Side-chain swaps in a minibinder against a YhbY family RNA-binding protein

The target was a YhbY family RNA-binding protein from Candidatus Stercoripulliclostridium: MINSRQRSELRAMANGVEAIFQIGKAGVTEALAEELVGALKARELVKITVLRTAEGTMKELMDEVCTMTGADPVSVCGRKLVIYKAPEDRSKAKIKV

The starting design was a minibinder of 63 residues: GYYFEEHLSPEERRIAYRFRQGLFRAYQAALAELERRGGSPEERRAVFEAVREIWRAFHRLFQ

The predicted pose of the binder on its target:
Amino acid sequence: MINSRQRSELRAMANGVEAIFQIGKAGVTEALAEELVGALKARELVKITVLRTAEGTMKELMDEVCTMTGADPVSVCGRKLVIYKAPEDRSKAKIKV
Amino acid sequence: GYYFEEHLSPEERRIAYRFRQGLFRAYQAALAELERRGGSPEERRAVFEAVREIWRAFHRLFQ
Repeated sequence: MINSRQRSELRAMANGVEAIFQIGKAGVTEALAEELVGALKARELVKITVLRTAEGTMKELMDEVCTMTGADPVSVCGRKLVIYKAPEDRSKAKIKV
Repeated sequence: GYYFEEHLSPEERRIAYRFRQGLFRAYQAALAELERRGGSPEERRAVFEAVREIWRAFHRLFQ
């Protein structure tokens, strides 16, 4: 689990991350979760747009996303979720936090 | 914050974190086993849905 200092640093980095994933009315699907797992391996820090058609609160959706991807929650800002997952081999980390 | 666990005690947060990480590892192991057996997309979705329901049941304990 990332600590509060690490979370703060990741939030600052998230401003430069483009939100290329979306949660819509289907919610967090198996297909989306698998895409996010792959994206986290490649990028470590991922931003997701929650469309207004999605059901559930931003907190509930963040919790579900993190559960189904193994990621740590970084931030919720408006309708954007930011998640992070370090590689298992920390020496391969692209983001140093 | 913006995270459901933020209102939990430190002990409750540790329990929830351990459970969530264990559940995710079990999910990944089940997917790997299905891959070895040539499991169908429907079998993958069924595992996903089961994992999600287990988490939702656990989450309700802290509501």

The site centred on a target helix bearing acidic Asp63 and Glu64, followed by Thr67 and Met68. Glu30 and Glu34 lay to one side, and a strand including Pro73 and Val76 to the other. The binder met this surface with two helices and an N-terminal loop. All structures and binding effects described here were model predictions, and experiments might show otherwise.

The first mutant, F4P, replaced a phenylalanine in the binder's loop that rested against target Asp63. The swap was predicted to diminish binding. Pro4 lay against target Pro73 instead, which in this setting apparently did not repay the loss of the aromatic ring.

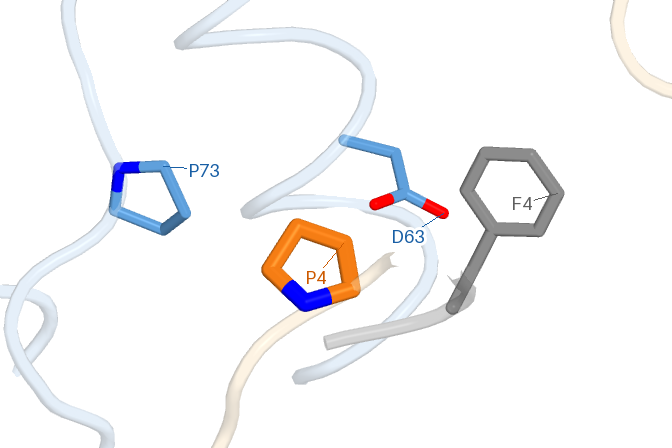
F4P beside target Asp63 and Pro73, with the old side chain gray, the new one orange and target residues blue. The close-ups each come from a single predicted structure, whose polar contacts are dashed; the discussion ignores those that don't recur across predictions.

R52Y altered helix 2, where Arg52 formed a salt bridge with target Glu64 and a hydrogen bond to the backbone of target Val28. It was predicted to be very damaging. Tyr52 hydrogen-bonded to Glu64 and touched target Met68, but the Val28 bond disappeared, as did the bridge from binder Arg56 to Glu64. Losing charge pairing at that acid probably contributed.

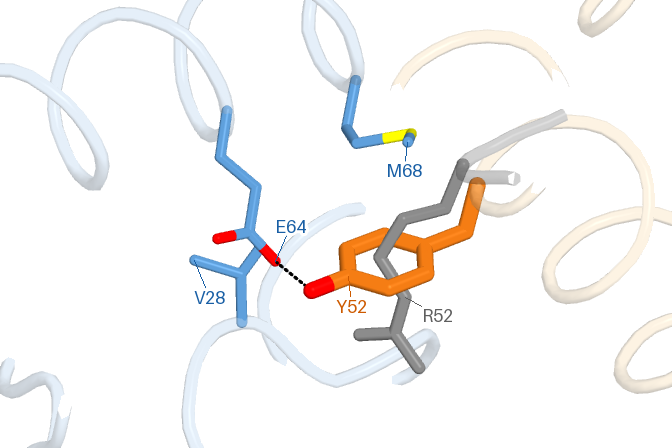
R52Y with target Val28, Glu64 and Met68.

In helix 1, Q21H changed a glutamine that only grazed target Gly70. By the model, this mutant was less likely to bind. His21 found no lasting partner, and such sparse contacts did not explain the result.

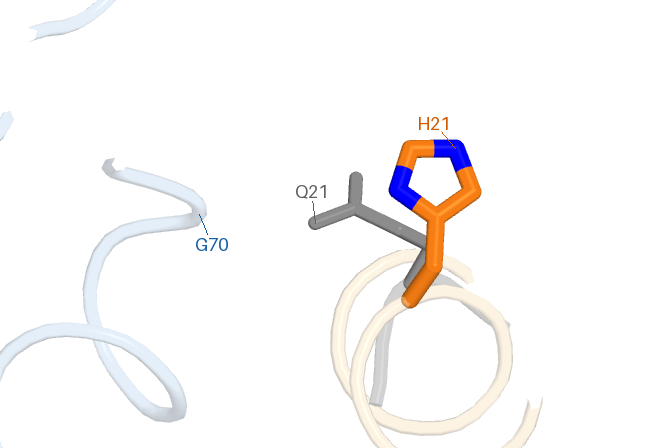
Q21H near target Gly70.

L31R replaced another helix 1 residue, a leucine just within reach of target Glu34. The swap was predicted to be damaging, although Arg31 formed salt bridges with target Glu30 and Glu34. Exposed ion pairs must repay the cost of shedding water and ordering long side chains, and these perhaps did not.

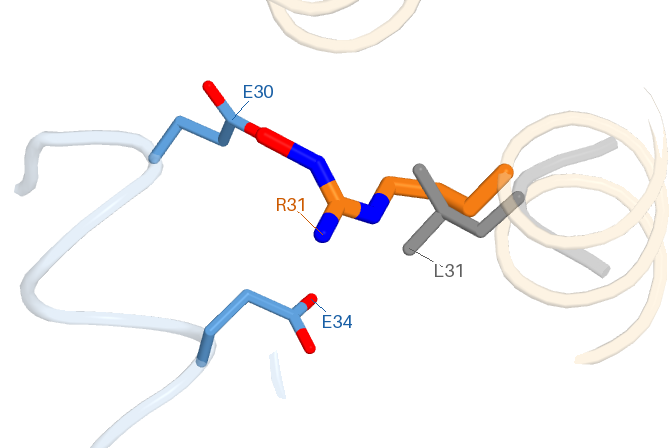
L31R with target Glu30 and Glu34.

The next mutant combined F4G, Y17R, F24Y and Y27F. Phe4 had touched target Asp63, while along helix 1 Tyr17 held target Met1, Phe24 covered target Met68 to Gly70, and Tyr27 met target Glu34 and Met68. Together the swaps were predicted to diminish binding sharply. The binder could not be placed reliably, so no contact or single swap could be blamed.

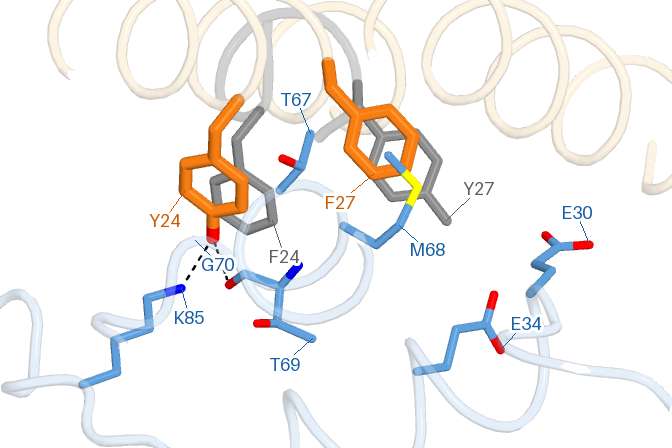
F24Y and Y27F near target Glu34, Met68, Thr69 and Gly70.

L23I, F24L, Y27R and W55F were also made together. Leu23 had brushed target Thr67, Trp55 had hydrogen-bonded to it, and Phe24 and Tyr27 had rested on target Met68. The mutant was far less likely to bind, by the model. Phe55 still touched Thr67 and Arg27 bonded to the Met68 backbone, but Ile23 and Leu24 made little contact, and binder Phe48 and Val51 left Met68. Thinner hydrophobic cover around that methionine was a plausible cause.

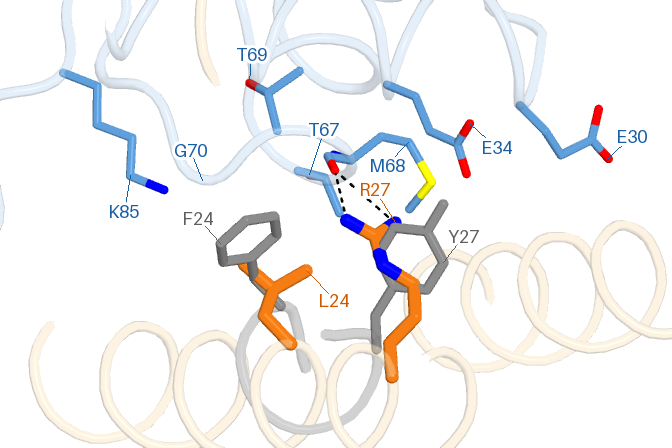
F24L and Y27R near target Glu34, Thr67, Met68 and Gly70.

F48L changed a helix 2 ring that spanned target Val28, Thr29, Glu30 and Met68. It was predicted to be severely damaging. Leu48 retained Thr29 and Met68 but not the others, suggesting that this patch needed the breadth of an aromatic ring as well as hydrophobicity.

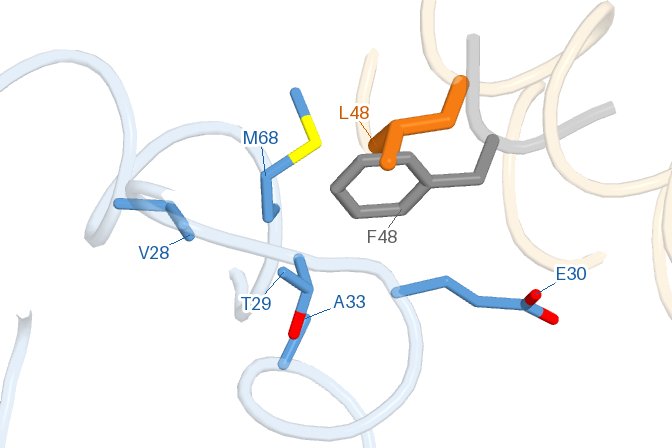
F48L with target Val28, Thr29, Glu30 and Met68.

F4Y added a hydroxyl to the loop ring that lay on target Asp63. This swap was predicted to diminish binding. Tyr4 hydrogen-bonded to Asp63 and reached target Lys59, Met62 and Pro73, yet binder Tyr2 left target Val76 and binder Arg20 lost its bond to target Ala71. The local gains may have come at the expense of the binder's overall seating.

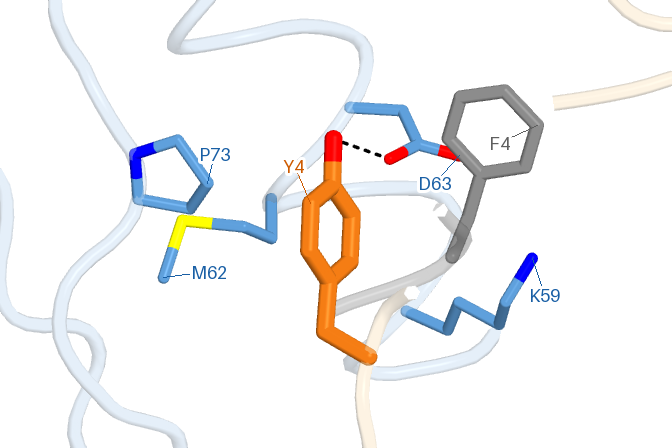
F4Y with target Lys59, Met62, Asp63 and Pro73, the old binder superimposed on the new pose.

W55M replaced the helix 2 tryptophan that lay against target Thr67 and hydrogen-bonded to it. The swap was predicted to be advantageous, and this mutant succeeded the starting design as the running best. Met55 lay along target Asp63, Glu64 and Thr67, while binder Tyr2 gained a backbone hydrogen bond with target Val76 and binder Phe4 reached target Lys59 and Met62. A slimmer, flexible side chain probably let the binder settle more favorably.

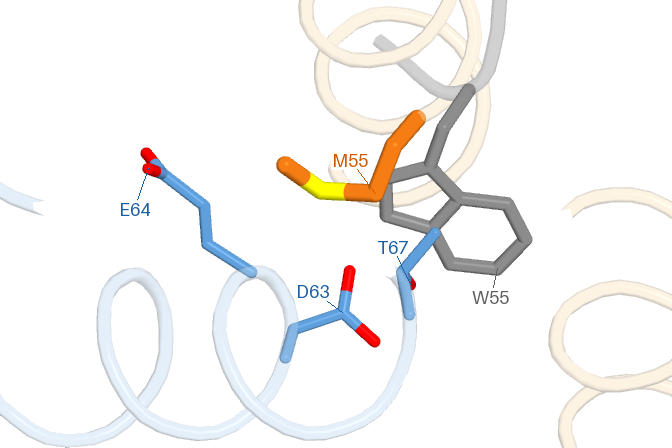
W55M with target Asp63, Glu64 and Thr67.

On that background came Y2T, Y3E, L23Q and R52S. Tyr2 had paired with target Val76, Tyr3 and Leu23 had touched target Arg7 and Thr67 respectively, and Arg52 had engaged target Val28, Glu64 and Met68. By the model, the combination was less likely to bind. Thr2 met Arg7, Glu3 and Gln23 made only glancing contacts, and Ser52 hydrogen-bonded to Glu64. The lost backbone pairing or salt bridge could each have mattered.

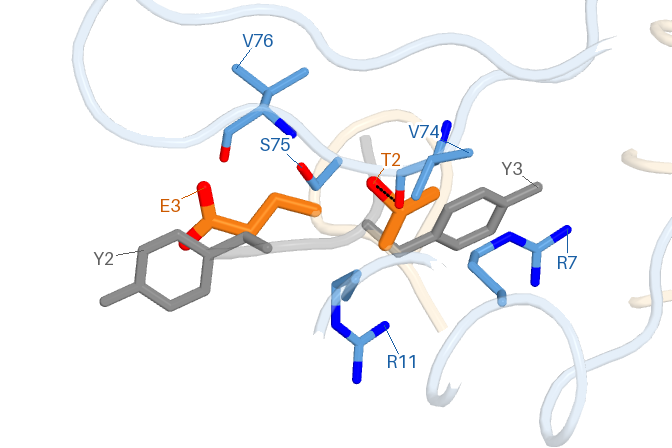
Y2T and Y3E near target Arg7, Arg11 and Val76, the old binder superimposed on the new pose.

Y17G removed the helix 1 side chain that lay on target Met1 and hydrogen-bonded to its backbone. It was predicted to diminish binding greatly. Gly17 scarcely reached Met1, and the binder's loop lost contacts with target Met62, Pro73 and Val76. Tyrosine seemed to anchor this end of the interface, and glycine may also have weakened the helix.

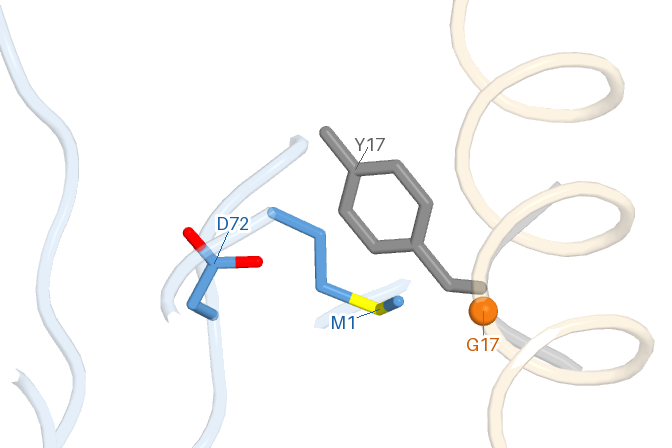
Y17G with target Met1 and Asp72.

Another mutant carried Y2M, Y17L, R56K and H59N. Tyr2 and Tyr17 had bonded to target Val76 and Met1, Arg56 had bridged to target Glu64, and His59 had touched target Lys59 and Glu60. The set was predicted to be highly damaging. Met2 and Asn59 largely disengaged, while Leu17 and Lys56 stayed against their partners without the hydrogen bond or salt bridge. The combined loss of polar interactions was a likely cause.

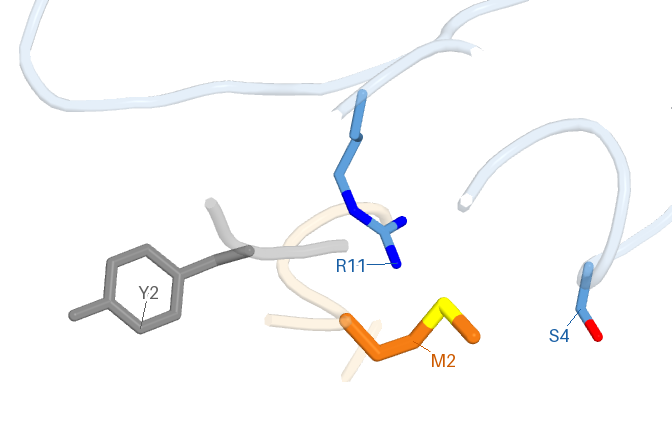
Y2M near target Ser4 and Arg11, the old binder superimposed on the new pose.

Y3W enlarged the loop residue resting on target Arg7. The mutant was less likely to bind, by the model. Trp3 kept Arg7 and added target Pro73 and Val74, so the contacts offered no clear explanation.

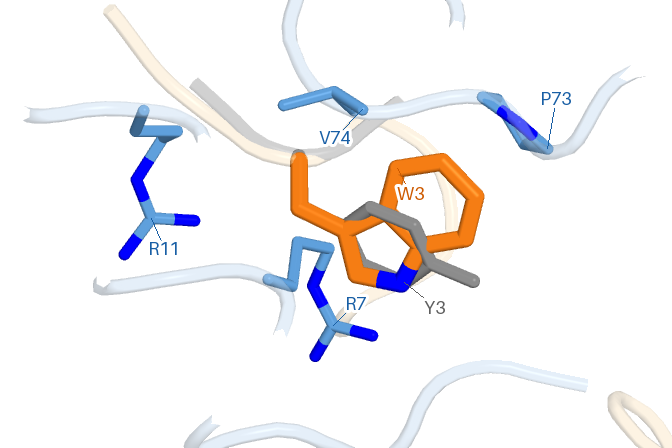
Y3W with target Arg7, Arg11, Pro73 and Val74.

Y2I, H7N, Y17H and Q63N followed as a group. Besides the tyrosines bonded to target Val76 and Met1, they replaced His7, which lay on target Lys59, and Gln63, which grazed target Glu60. They were predicted to diminish binding substantially. His17 touched Met1 without a hydrogen bond, the other new residues made little contact, and binder Arg52 lost its bridge to target Glu64. This fitted an anchoring role for Tyr17 without isolating it.

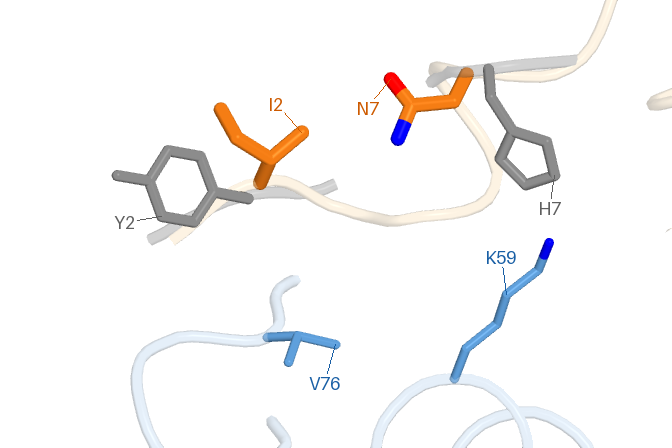
Y2I and H7N with target Lys59 and Val76.

Y3F took only the hydroxyl from the tyrosine beside target Arg7. It was predicted to be damaging. Phe3 remained on Arg7, but binder Arg20 lost a salt bridge with target Asp63, and binder His59 left target Lys59 and Glu60. Since tryptophan also lacked the hydroxyl, that group may have helped position the loop.

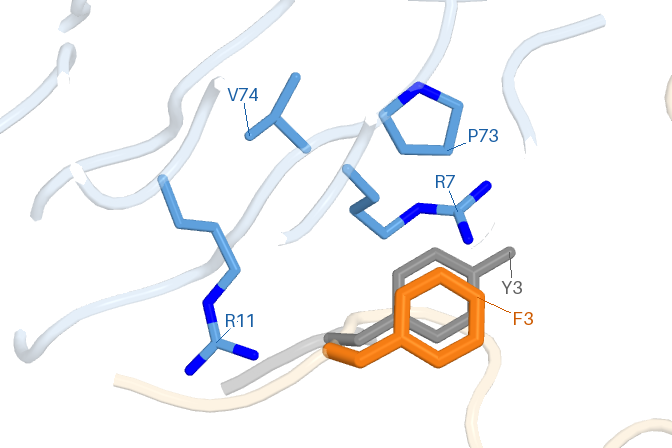
Y3F with target Arg7, Arg11, Pro73 and Val74.

G1S, F4P, Q28R and H59F were then combined. Gly1 had skimmed target Arg11, Val76 and Cys77, and Phe4 had lain on target Lys59, Met62 and Pro73. Gln28 had lacked a stable partner, and His59 had touched target Lys59 and Glu60. The swaps were predicted to boost binding, and all joined W55M in the running best. Ser1 hydrogen-bonded to Arg11, Pro4 fitted against target Met62, Ser75 and Val76, Arg28 bridged to target Glu34, and Phe59 covered target Asp63. The new polar contacts may have helped, but credit could not be divided. F4P, unfavorable alone in the starting design, either suited this background or was outweighed by its companions.

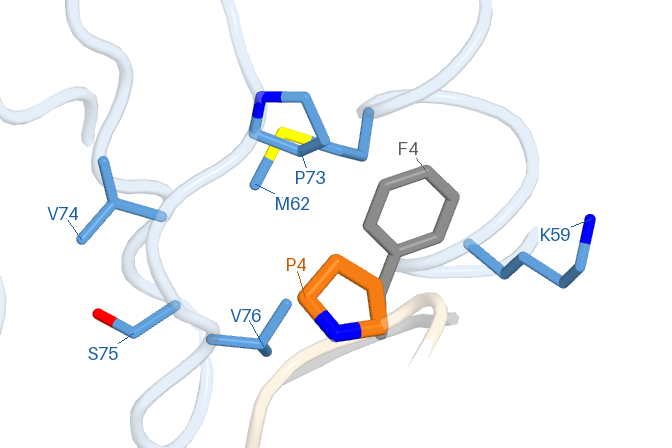
F4P near target Lys59, Met62, Pro73, Ser75 and Val76.

Y17L, Y27F, R28E and F59W changed residues that engaged target Met1, Met68, Glu34 and Asp63, respectively. By the model, this mutant was much less likely to bind than the new running best. No dependable arrangement of the complex emerged. Repulsion between binder Glu28 and target Glu34 and loss of the Tyr17 hydrogen bond were therefore only possible causes.

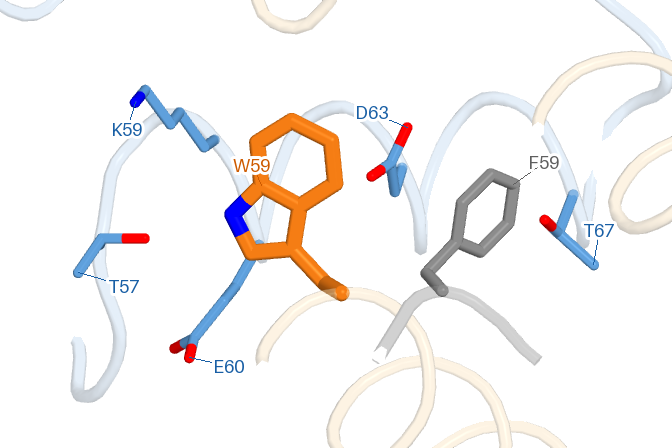
F59W near target Lys59, Glu60, Asp63 and Thr67.

R14A shortened a helix 1 arginine that made only marginal contact with target Met1. The swap was predicted to be tolerated, with essentially no change, and was not carried forward. Ala14 was equally peripheral, suggesting that this side chain contributed little.

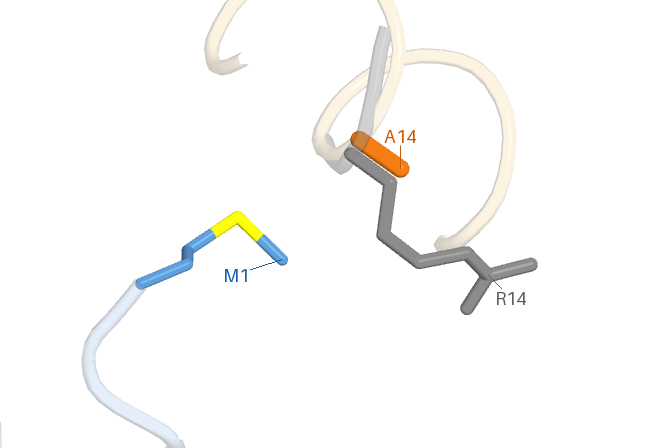
R14A near target Met1.

A16R replaced a helix 1 alanine that had no persistent target contact. It was predicted to be advantageous and was kept. Arg16 formed a salt bridge with target Asp63, while binder Met55 reached target Met68 and binder Gln63 hydrogen-bonded to target Glu60. The long cationic side chain probably supplied the partner that Asp63 had lost when binder Arg20 stopped bridging to it.

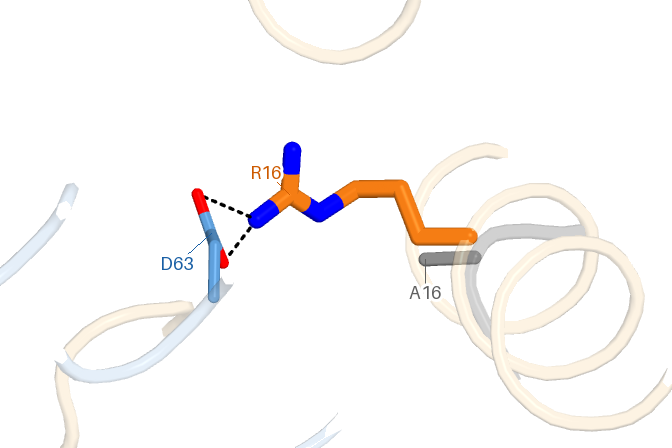
A16R with target Asp63.

This mutant, carrying G1S, F4P, A16R, Q28R, W55M and H59F, was the best overall. Its interface was modelled with confidence, and it was predicted to be far more likely to bind than the starting design.

Its sequence was: SYYPEEHLSPEERRIRYRFRQGLFRAYRAALAELERRGGSPEERRAVFEAVREIMRAFFRLFQ

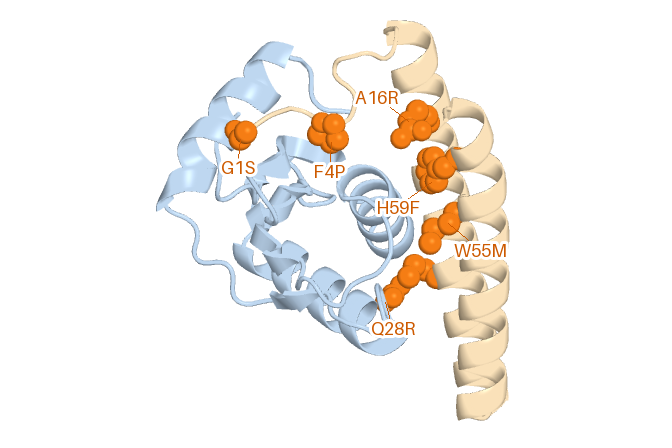
The whole final complex, with the target pale blue, the binder pale orange and side chains differing from the start as orange spheres.

The predictions favored a hydrophobic centre over target Thr67 and Met68, built from binder Leu23, Phe24, Tyr27, Phe48, Val51 and Met55. Single swaps supported a broad aromatic ring at position 48 and flexible methionine over tryptophan at 55. Toward the target's N-terminus they supported tyrosine at 17, bonded to target Met1, and at 3, which in the final complex hydrogen-bonded to target Arg7. The favored loop also paired the backbone of binder Tyr2 with target Val76.

Around that centre, the predictions favored arginines facing the target's acids: Arg16 at Asp63 and, on evidence from combined swaps only, Arg28 at Glu34 and Arg56 at Glu64. Arginine was also preferred at binder position 52, although it was not among the final contacts. The predictions argued against shrinking Tyr17 or Phe48, exchanging Tyr3 for another aromatic, placing histidine at 21, or stripping positive charge from around target Glu64. Nor did they reward contacts for their own sake, since Arg31, Tyr4 and Trp3 each touched more of the target and each diminished predicted binding.